Antibody designs against proteasome assembly chaperone 3

Target sequence: MMEVQSTYPITKKGAVLLDGKHVDVALTTFEDRFLLVITQYQKFGTLVHVTRDNLPLDKREEIYSTRVLLGNDEPVTHVFARNIAKHVLKTHSKPLLLSIALEDYTPQVMKGIEKVIQDYLI

Starting antibody, numbered sequentially along each chain: VH: QVQLVQSGSEVKKPGASVKVSCKASGYTFTQYNISWVRQAPGQGLEWMGWINPNNGNTKYGNNLQGRVTVTTDTSTATAYMEVRSLTSDDTAVYYCARWLGPLIFNEDDVWGQGTLVTVSS VL: DVVMTQSPLSLPVTLGQPASISCRSSQSLSYSGVGSFLNWFQQRPGQSPRRLIYKESERDSGVPDRFSGSGSGTTFTLKISRVEAEDVGIYYCMQSLQEPLTFGQGTKVEIK

Predicted starting complex, target first:
Amino acid sequence: MMEVQSTYPITKKGAVLLDGKHVDVALTTFEDRFLLVITQYQKFGTLVHVTRDNLPLDKREEIYSTRVLLGNDEPVTHVFARNIAKHVLKTHSKPLLLSIALEDYTPQVMKGIEKVIQDYLI
Amino acid sequence: QVQLVQSGSEVKKPGASVKVSCKASGYTFTQYNISWVRQAPGQGLEWMGWINPNNGNTKYGNNLQGRVTVTTDTSTATAYMEVRSLTSDDTAVYYCARWLGPLIFNEDDVWGQGTLVTVSS
Amino acid sequence: DVVMTQSPLSLPVTLGQPASISCRSSQSLSYSGVGSFLNWFQQRPGQSPRRLIYKESERDSGVPDRFSGSGSGTTFTLKISRVEAEDVGIYYCMQSLQEPLTFGQGTKVEIK
Repeated sequence: MMEVQSTYPITKKGAVLLDGKHVDVALTTFEDRFLLVITQYQKFGTLVHVTRDNLPLDKREEIYSTRVLLGNDEPVTHVFARNIAKHVLKTHSKPLLLSIALEDYTPQVMKGIEKVIQDYLI
Repeated sequence: QVQLVQSGSEVKKPGASVKVSCKASGYTFTQYNISWVRQAPGQGLEWMGWINPNNGNTKYGNNLQGRVTVTTDTSTATAYMEVRSLTSDDTAVYYCARWLGPLIFNEDDVWGQGTLVTVSS
Repeated sequence: DVVMTQSPLSLPVTLGQPASISCRSSQSLSYSGVGSFLNWFQQRPGQSPRRLIYKESERDSGVPDRFSGSGSGTTFTLKISRVEAEDVGIYYCMQSLQEPLTFGQGTKVEIK
């Protein structure tokens, strides 16, 4: 194996045009956690803490616990946070700190952001 | 230090295939996408596609659809690009590059040295 | 596909003088508030390409400040304030708004 140790933190940034609106996305990987910022307003918005639950039972799907630390606590926020966690925490047990500032949580916007994260950031 | 080292030049007949390797060192291979770009003699740059080594996701350019396959071997930190059904129009220098894809990203790009593929009868 | 058109395709320059390369896109590349999905690459003779500018005007690490990018939605400019011998090569614009990523035809910069 020709692997070289990385020095944390590592930040990857991008921007995407979704439904005619620019969305900034930044993923910072720390030794012990992830920080993911998704914003249309250059603001941090709603802050969500996400952890992957260690469920030893025979369930095939992973369970993600979400807690809004700051901002509006709406059902769609938790759904989006869990969907993001499926990609970011797939092979890691590190917690995810997620900052979301979006005008709208349409399925198209959420899926577009998930694709950007999956294709370019992880 | 970060480096991409490509396999050597190749001479192929029309109808054959070519597979170019791109060995990465100096960073965690699975953390960054590998892109492929080619340049025909005296011509400009043409984007061919990319692969995310972490999950195997790929995207390809329209002009080469169906003939190009990109892959990785994470155990050797190596990316591969294969072009099938070669024609003389495929004669080019093929580059691998480490950058994050189509979006505005502030990561430094790193390029391989290029691999000349010549397709002639 | 987004078509990128460069001008001029050949640019003879005098050492120490400014140089300017234009690039036009077939659709807006605007990035609200900060620039556009537009990149500039340099390819010195016999070398691999190297990105100089991303996000229309942001210089990559290690790129001299004599290089600057500017523009709006569909029209972009790369400027070299004082051309040096090492600046000889081909310069490409590239849009990163959408896949497939597309390059301009290139502008060959050479010393008179």

All structures and changes in binding described here were computed, and none was measured.

Design 1 changed heavy-chain G to F at position 26, W to H at position 50 and L to I at position 103. G26 had grazed target V4, W50 lay against target D119 and Y120, and L103 met target A15 and V16. The combination was predicted to be strongly deleterious and was discarded. No reliable complex emerged, so contacts could not explain the loss.

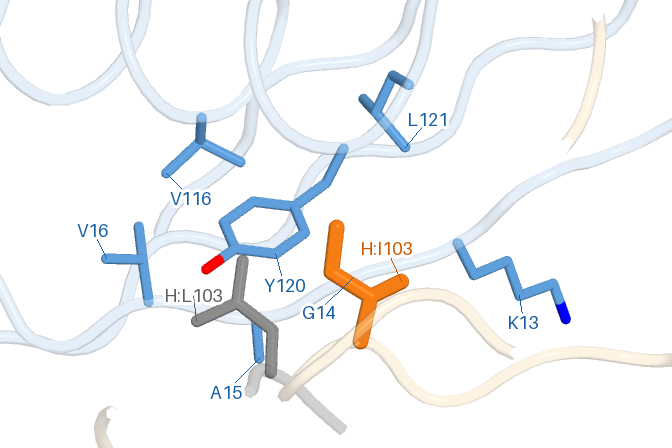
Heavy-chain L to I at position 103 near target A15 and V16, with the old side chain gray, the new one orange and target residues blue. Here and below, any dashes link polar atoms that lie close in one sampled model; only those that persist from model to model count as bonds in the text.

Design 2 changed heavy-chain Y to K at position 32, light-chain S to A at position 30 and light-chain E to V at position 99. Y32 had rested on target K12, S30 had no lasting contact, and E99 hydrogen-bonded to target Y120. It scored far below the parent sequence, with uncertain placement, and was dropped. Adding positive charge beside K12 or losing the bond to Y120 may have hurt.

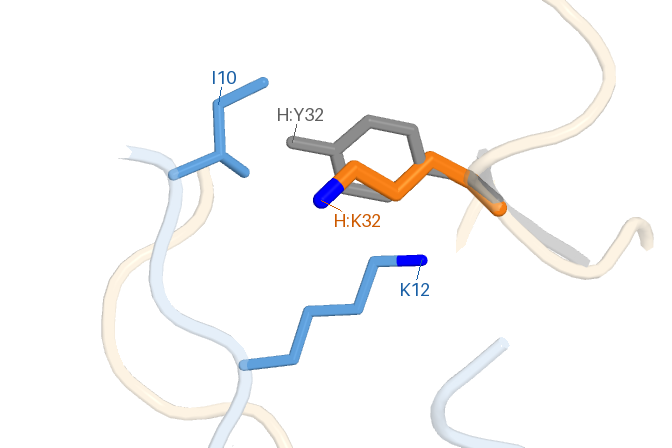
Heavy-chain Y to K at position 32, overlaid on the earlier pose near target I10 and K12.

Design 3 made three heavy-chain edits: N to D at position 54, P to L at position 102 and I to L at position 104. N54 had touched target I122, P102 sat against target Y120, and I104 brushed target K13 and G14. This was a much poorer predicted binder and was set aside. Without a dependable pose, the cause stayed unresolved.

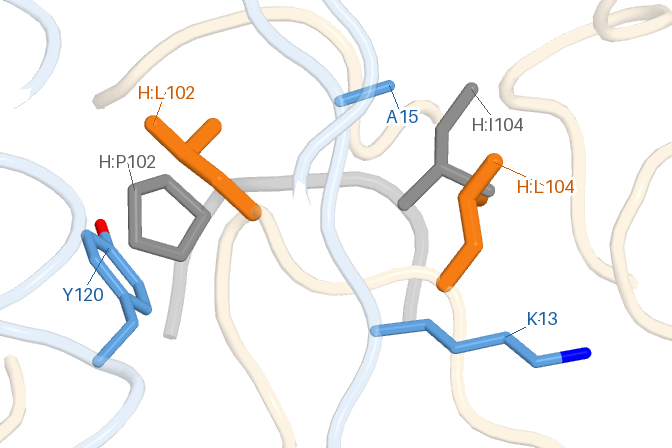
Heavy-chain P to L at position 102 and I to L at position 104, with target K13, A15 and Y120.

Design 4 changed heavy-chain Q to I at position 31 in CDR-H1, where Q31 had hydrogen-bonded to target K12 through its backbone. The edit was predicted to be beneficial, and the design became the parent sequence. I31 kept that bond and added contact with target I10, although heavy-chain L103 lost target V16. Pairing two hydrophobic side chains probably supplied the gain.

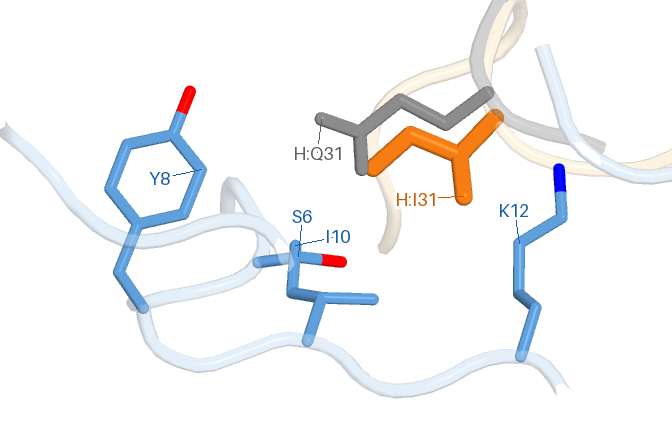
Heavy-chain Q to I at position 31, beside target I10 and K12.

Design 5 changed heavy-chain L to I at position 103 and light-chain V to T at position 34. L103, in CDR-H3, now lay against target G14 and Y120, while V34 had no stable contact. The design came out ahead in the prediction, and both edits were kept. I103 additionally reached target A15, V16 and V116, and backbone hydrogen bonds joined I103 to A15 and heavy-chain F105 to target K13. T34 stayed clear of the target. Beta-branched isoleucine may have favored pairing with the target strand, though its effect was not isolated.

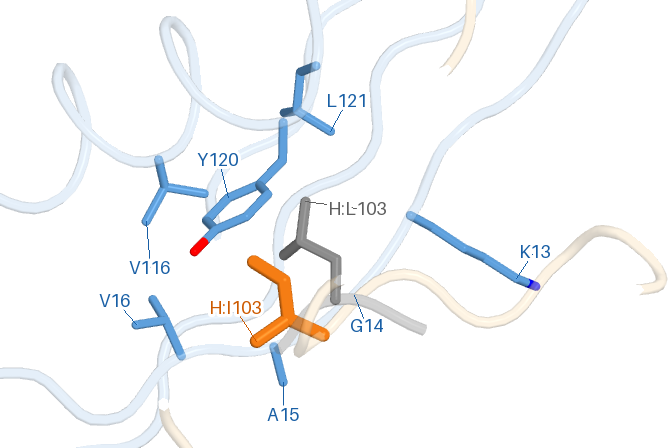
Heavy-chain L to I at position 103, among target G14, A15, V16, V116 and Y120.

Design 6 changed light-chain S to V at position 32 in CDR-L1, where S32 had skimmed target H22. The edit was predicted to be neutral and was not retained. V32 and light-chain F37 both settled against H22, but heavy-chain I103 lost its backbone bond to target A15, perhaps offsetting the gain.

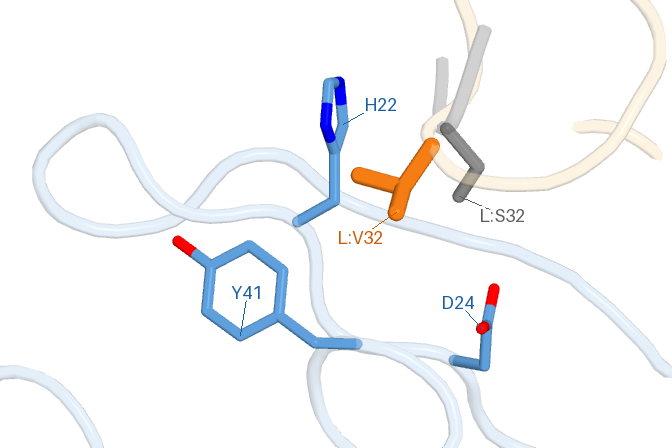
Light-chain S to V at position 32, near target H22 and D24.

Design 7 changed heavy-chain N to Y at position 57 and light-chain S to A at position 32. N57, in CDR-H2, had hydrogen-bonded to target D119, and S32 only brushed target H22. The pair came out far behind in the prediction and was dropped. Y57 bonded to and leaned on target Q118 instead, A32 met H22, and light-chain Y31 gained a hydrogen bond to target D24. Since position 32 had tolerated valine, losing the D119 bond seemed the likelier cause.

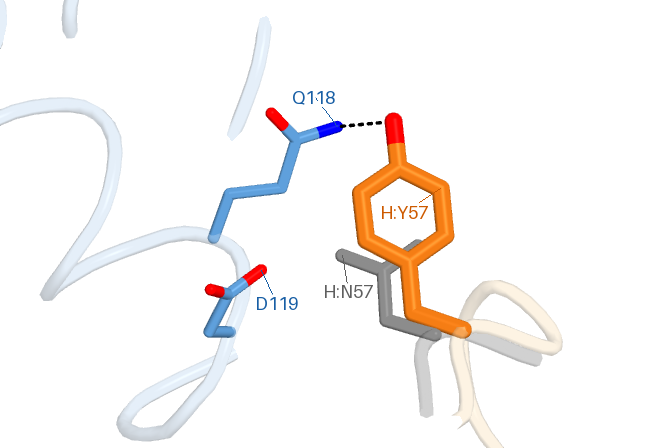
Heavy-chain N to Y at position 57, with target Q118 and D119.

Design 8 changed heavy-chain I to F at position 103. I103 had contacted target G14, A15, V16, V116 and Y120, with a backbone bond to A15. Predicted binding was about unchanged, and isoleucine stayed. F103 kept only V16, V116 and Y120, so its larger hydrophobic surface may have compensated for the weaker hold on the strand.

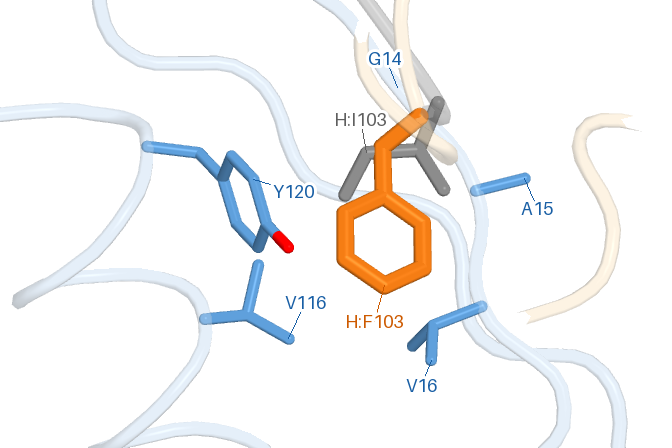
Heavy-chain I to F at position 103, near target V16, V116 and Y120.

Design 9 changed heavy-chain Y to W at position 27, heavy-chain I to L at position 104 and light-chain Y to E at position 31. Y27 had shared a backbone hydrogen bond with target V4, I104 touched target Y120 and L121, and Y31 touched target A15 and H22. The design was a better predicted binder and became the parent sequence. W27 only grazed target V4 and S6, and L104 lay against target K12. E31 contacted target K21 and H22 and bonded to the H22 backbone, while light-chain T34 also reached H22. An acid beside K21 plausibly helped, but the edits could not be separated.

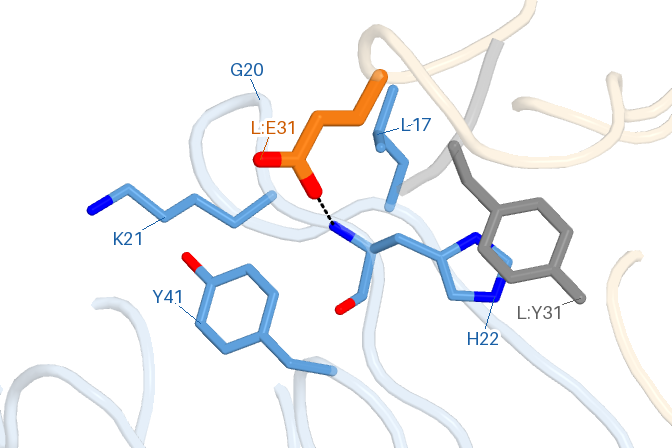
Light-chain Y to E at position 31 near target K21 and H22, with the old binder overlaid on the new pose.

Design 10 changed heavy-chain G to P at position 26, which had made glancing contact with target V4. It scored below the parent sequence, and glycine stayed. P26 still grazed V4, but heavy-chain T28 lost its hydrogen bonds with target S6, suggesting that proline constrained CDR-H1 unfavorably.

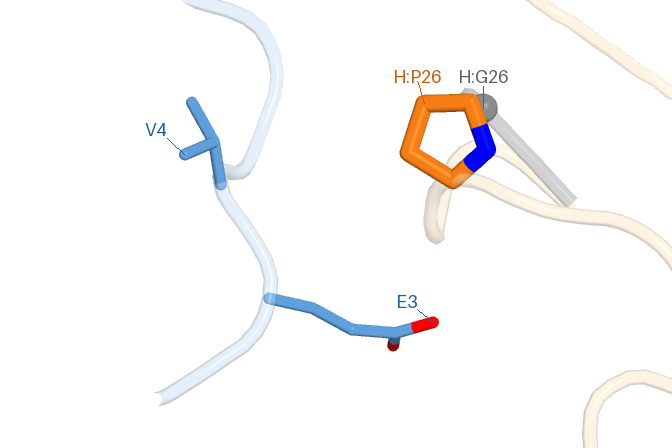
Heavy-chain G to P at position 26, beside target E3 and V4.

Design 11 changed heavy-chain D to P at position 109, light-chain E to Y at position 31 and light-chain T to V at position 34. D109 had no persistent contact, E31 engaged target K21 and H22, and T34 touched H22. The set was predicted to be deleterious and was discarded. Y31 met target A15 and H22 and bonded to target D24, and light-chain S32 gained H22, while P109 and V34 made no steady contact. Light-chain F37 lost target V16 and L17, and light-chain L97 lost L17. A looser light-chain fit may have been responsible, though the proline could also have contributed.

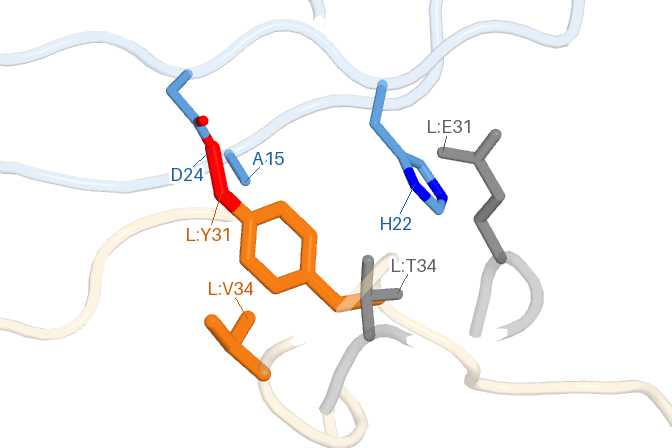
Light-chain E to Y at position 31 and T to V at position 34 near target A15, H22 and D24, with the old binder overlaid on the new pose.

Design 12 changed heavy-chain P to S at position 102 and light-chain E to L at position 99. Both old residues had engaged target Y120, P102 by close contact and E99 by a hydrogen bond. The design scored far below the parent sequence, could not be placed reliably and was dropped. Removing two partners of Y120 at once was a plausible cause.

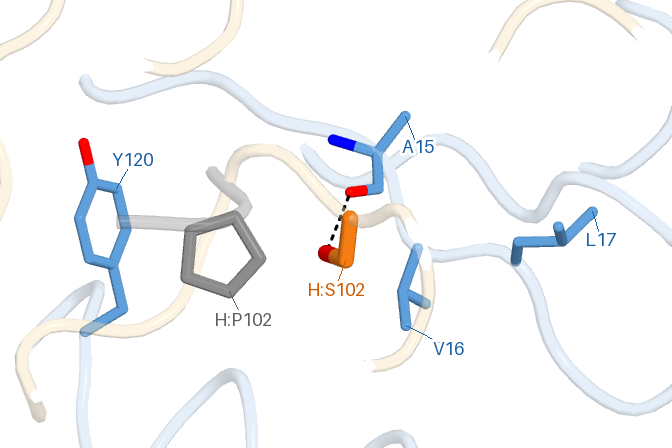
Heavy-chain P to S at position 102, with target V16, L17 and Y120.

Design 13 changed heavy-chain N to V at position 57 and L to K at position 104. N57 had bonded to target D119, and L104 rested on target K12. The result was a much poorer predicted binder and was not kept. V57 merely brushed D119. K104 made a backbone bond with target K13, which heavy-chain I103 also reached, but heavy-chain F105 lost target G14 and heavy-chain N106 lost its close contact with K13. The missing D119 bond and a lysine beside two target lysines may both have counted.

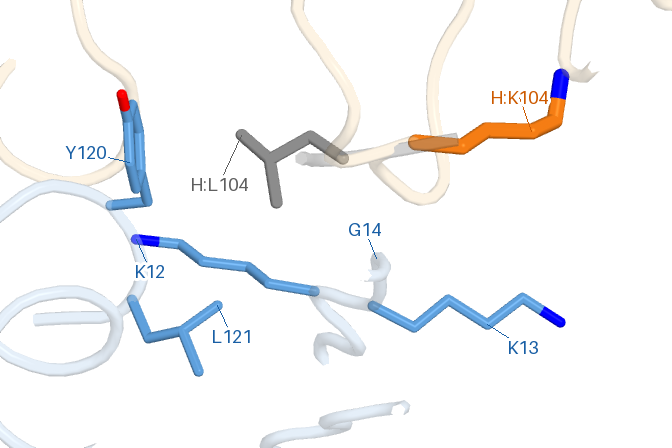
Heavy-chain L to K at position 104, near target K12, K13 and G14.

Design 14 changed heavy-chain G to Y at position 26 and N to E at position 52. G26 had skimmed target V4, and N52 hydrogen-bonded to the backbones of target Q118, D119 and I122. These edits were predicted to be strongly deleterious, gave no trustworthy pose and were discarded. Glutamate cannot donate hydrogen bonds as asparagine does and might be repelled by D119, although the tyrosine could not be ruled out.

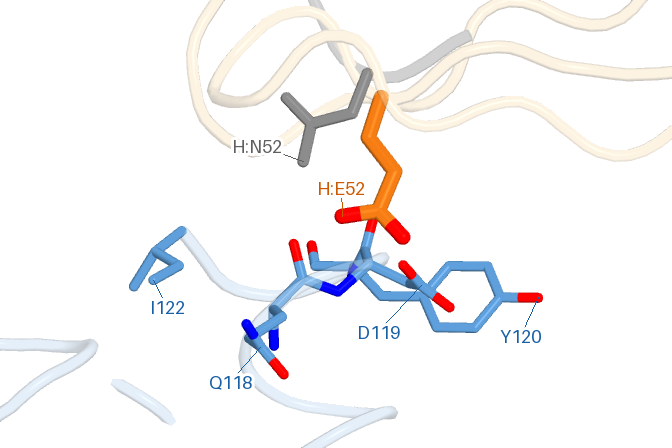
Heavy-chain N to E at position 52, overlaid on the earlier pose near target Q118, D119 and I122.

Design 9 was the best overall and a far better predicted binder than the start, with a confidently modelled interface. It carried heavy-chain W27, I31, I103 and L104, and light-chain E31 and T34.

Final sequence: VH: QVQLVQSGSEVKKPGASVKVSCKASGWTFTIYNISWVRQAPGQGLEWMGWINPNNGNTKYGNNLQGRVTVTTDTSTATAYMEVRSLTSDDTAVYYCARWLGPILFNEDDVWGQGTLVTVSS VL: DVVMTQSPLSLPVTLGQPASISCRSSQSLSESGTGSFLNWFQQRPGQSPRRLIYKESERDSGVPDRFSGSGSGTTFTLKISRVEAEDVGIYYCMQSLQEPLTFGQGTKVEIK

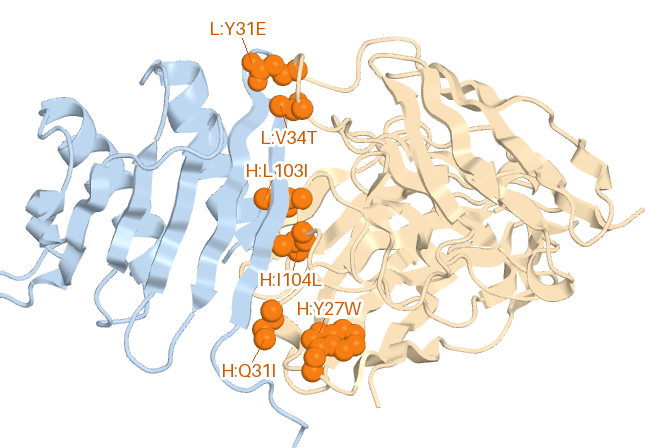
The final complex, with the target pale blue, the binder pale orange and side chains that differ from the start as orange spheres.

The predictions favored holding both the target's C-terminal helix and its I10 to L17 strand. At the helix, heavy-chain N33, N52, N55 and N57 supplied small polar side chains for hydrogen bonds around target Q118 and D119. Target Y120 was enclosed by heavy-chain W50, P102 and I103 and bonded to light-chain E99.

Along the strand, the predictions favored hydrophobic side chains: isoleucine at heavy-chain position 31 against target I10, isoleucine or phenylalanine at heavy-chain position 103, and light-chain F37 and L97 around target L17. Heavy-chain F105 and N106 added hydrogen bonds to the strand's backbone. Light-chain E31 and T34 appeared to suit target K21 and H22, though neither was tested alone.

The predictions argued against proline in place of heavy-chain G26. On less direct evidence from combined edits, they also disfavored aromatic residues there, lysines near target K12 and K13, and replacing heavy-chain W50, N52, N57 or P102 or light-chain E99.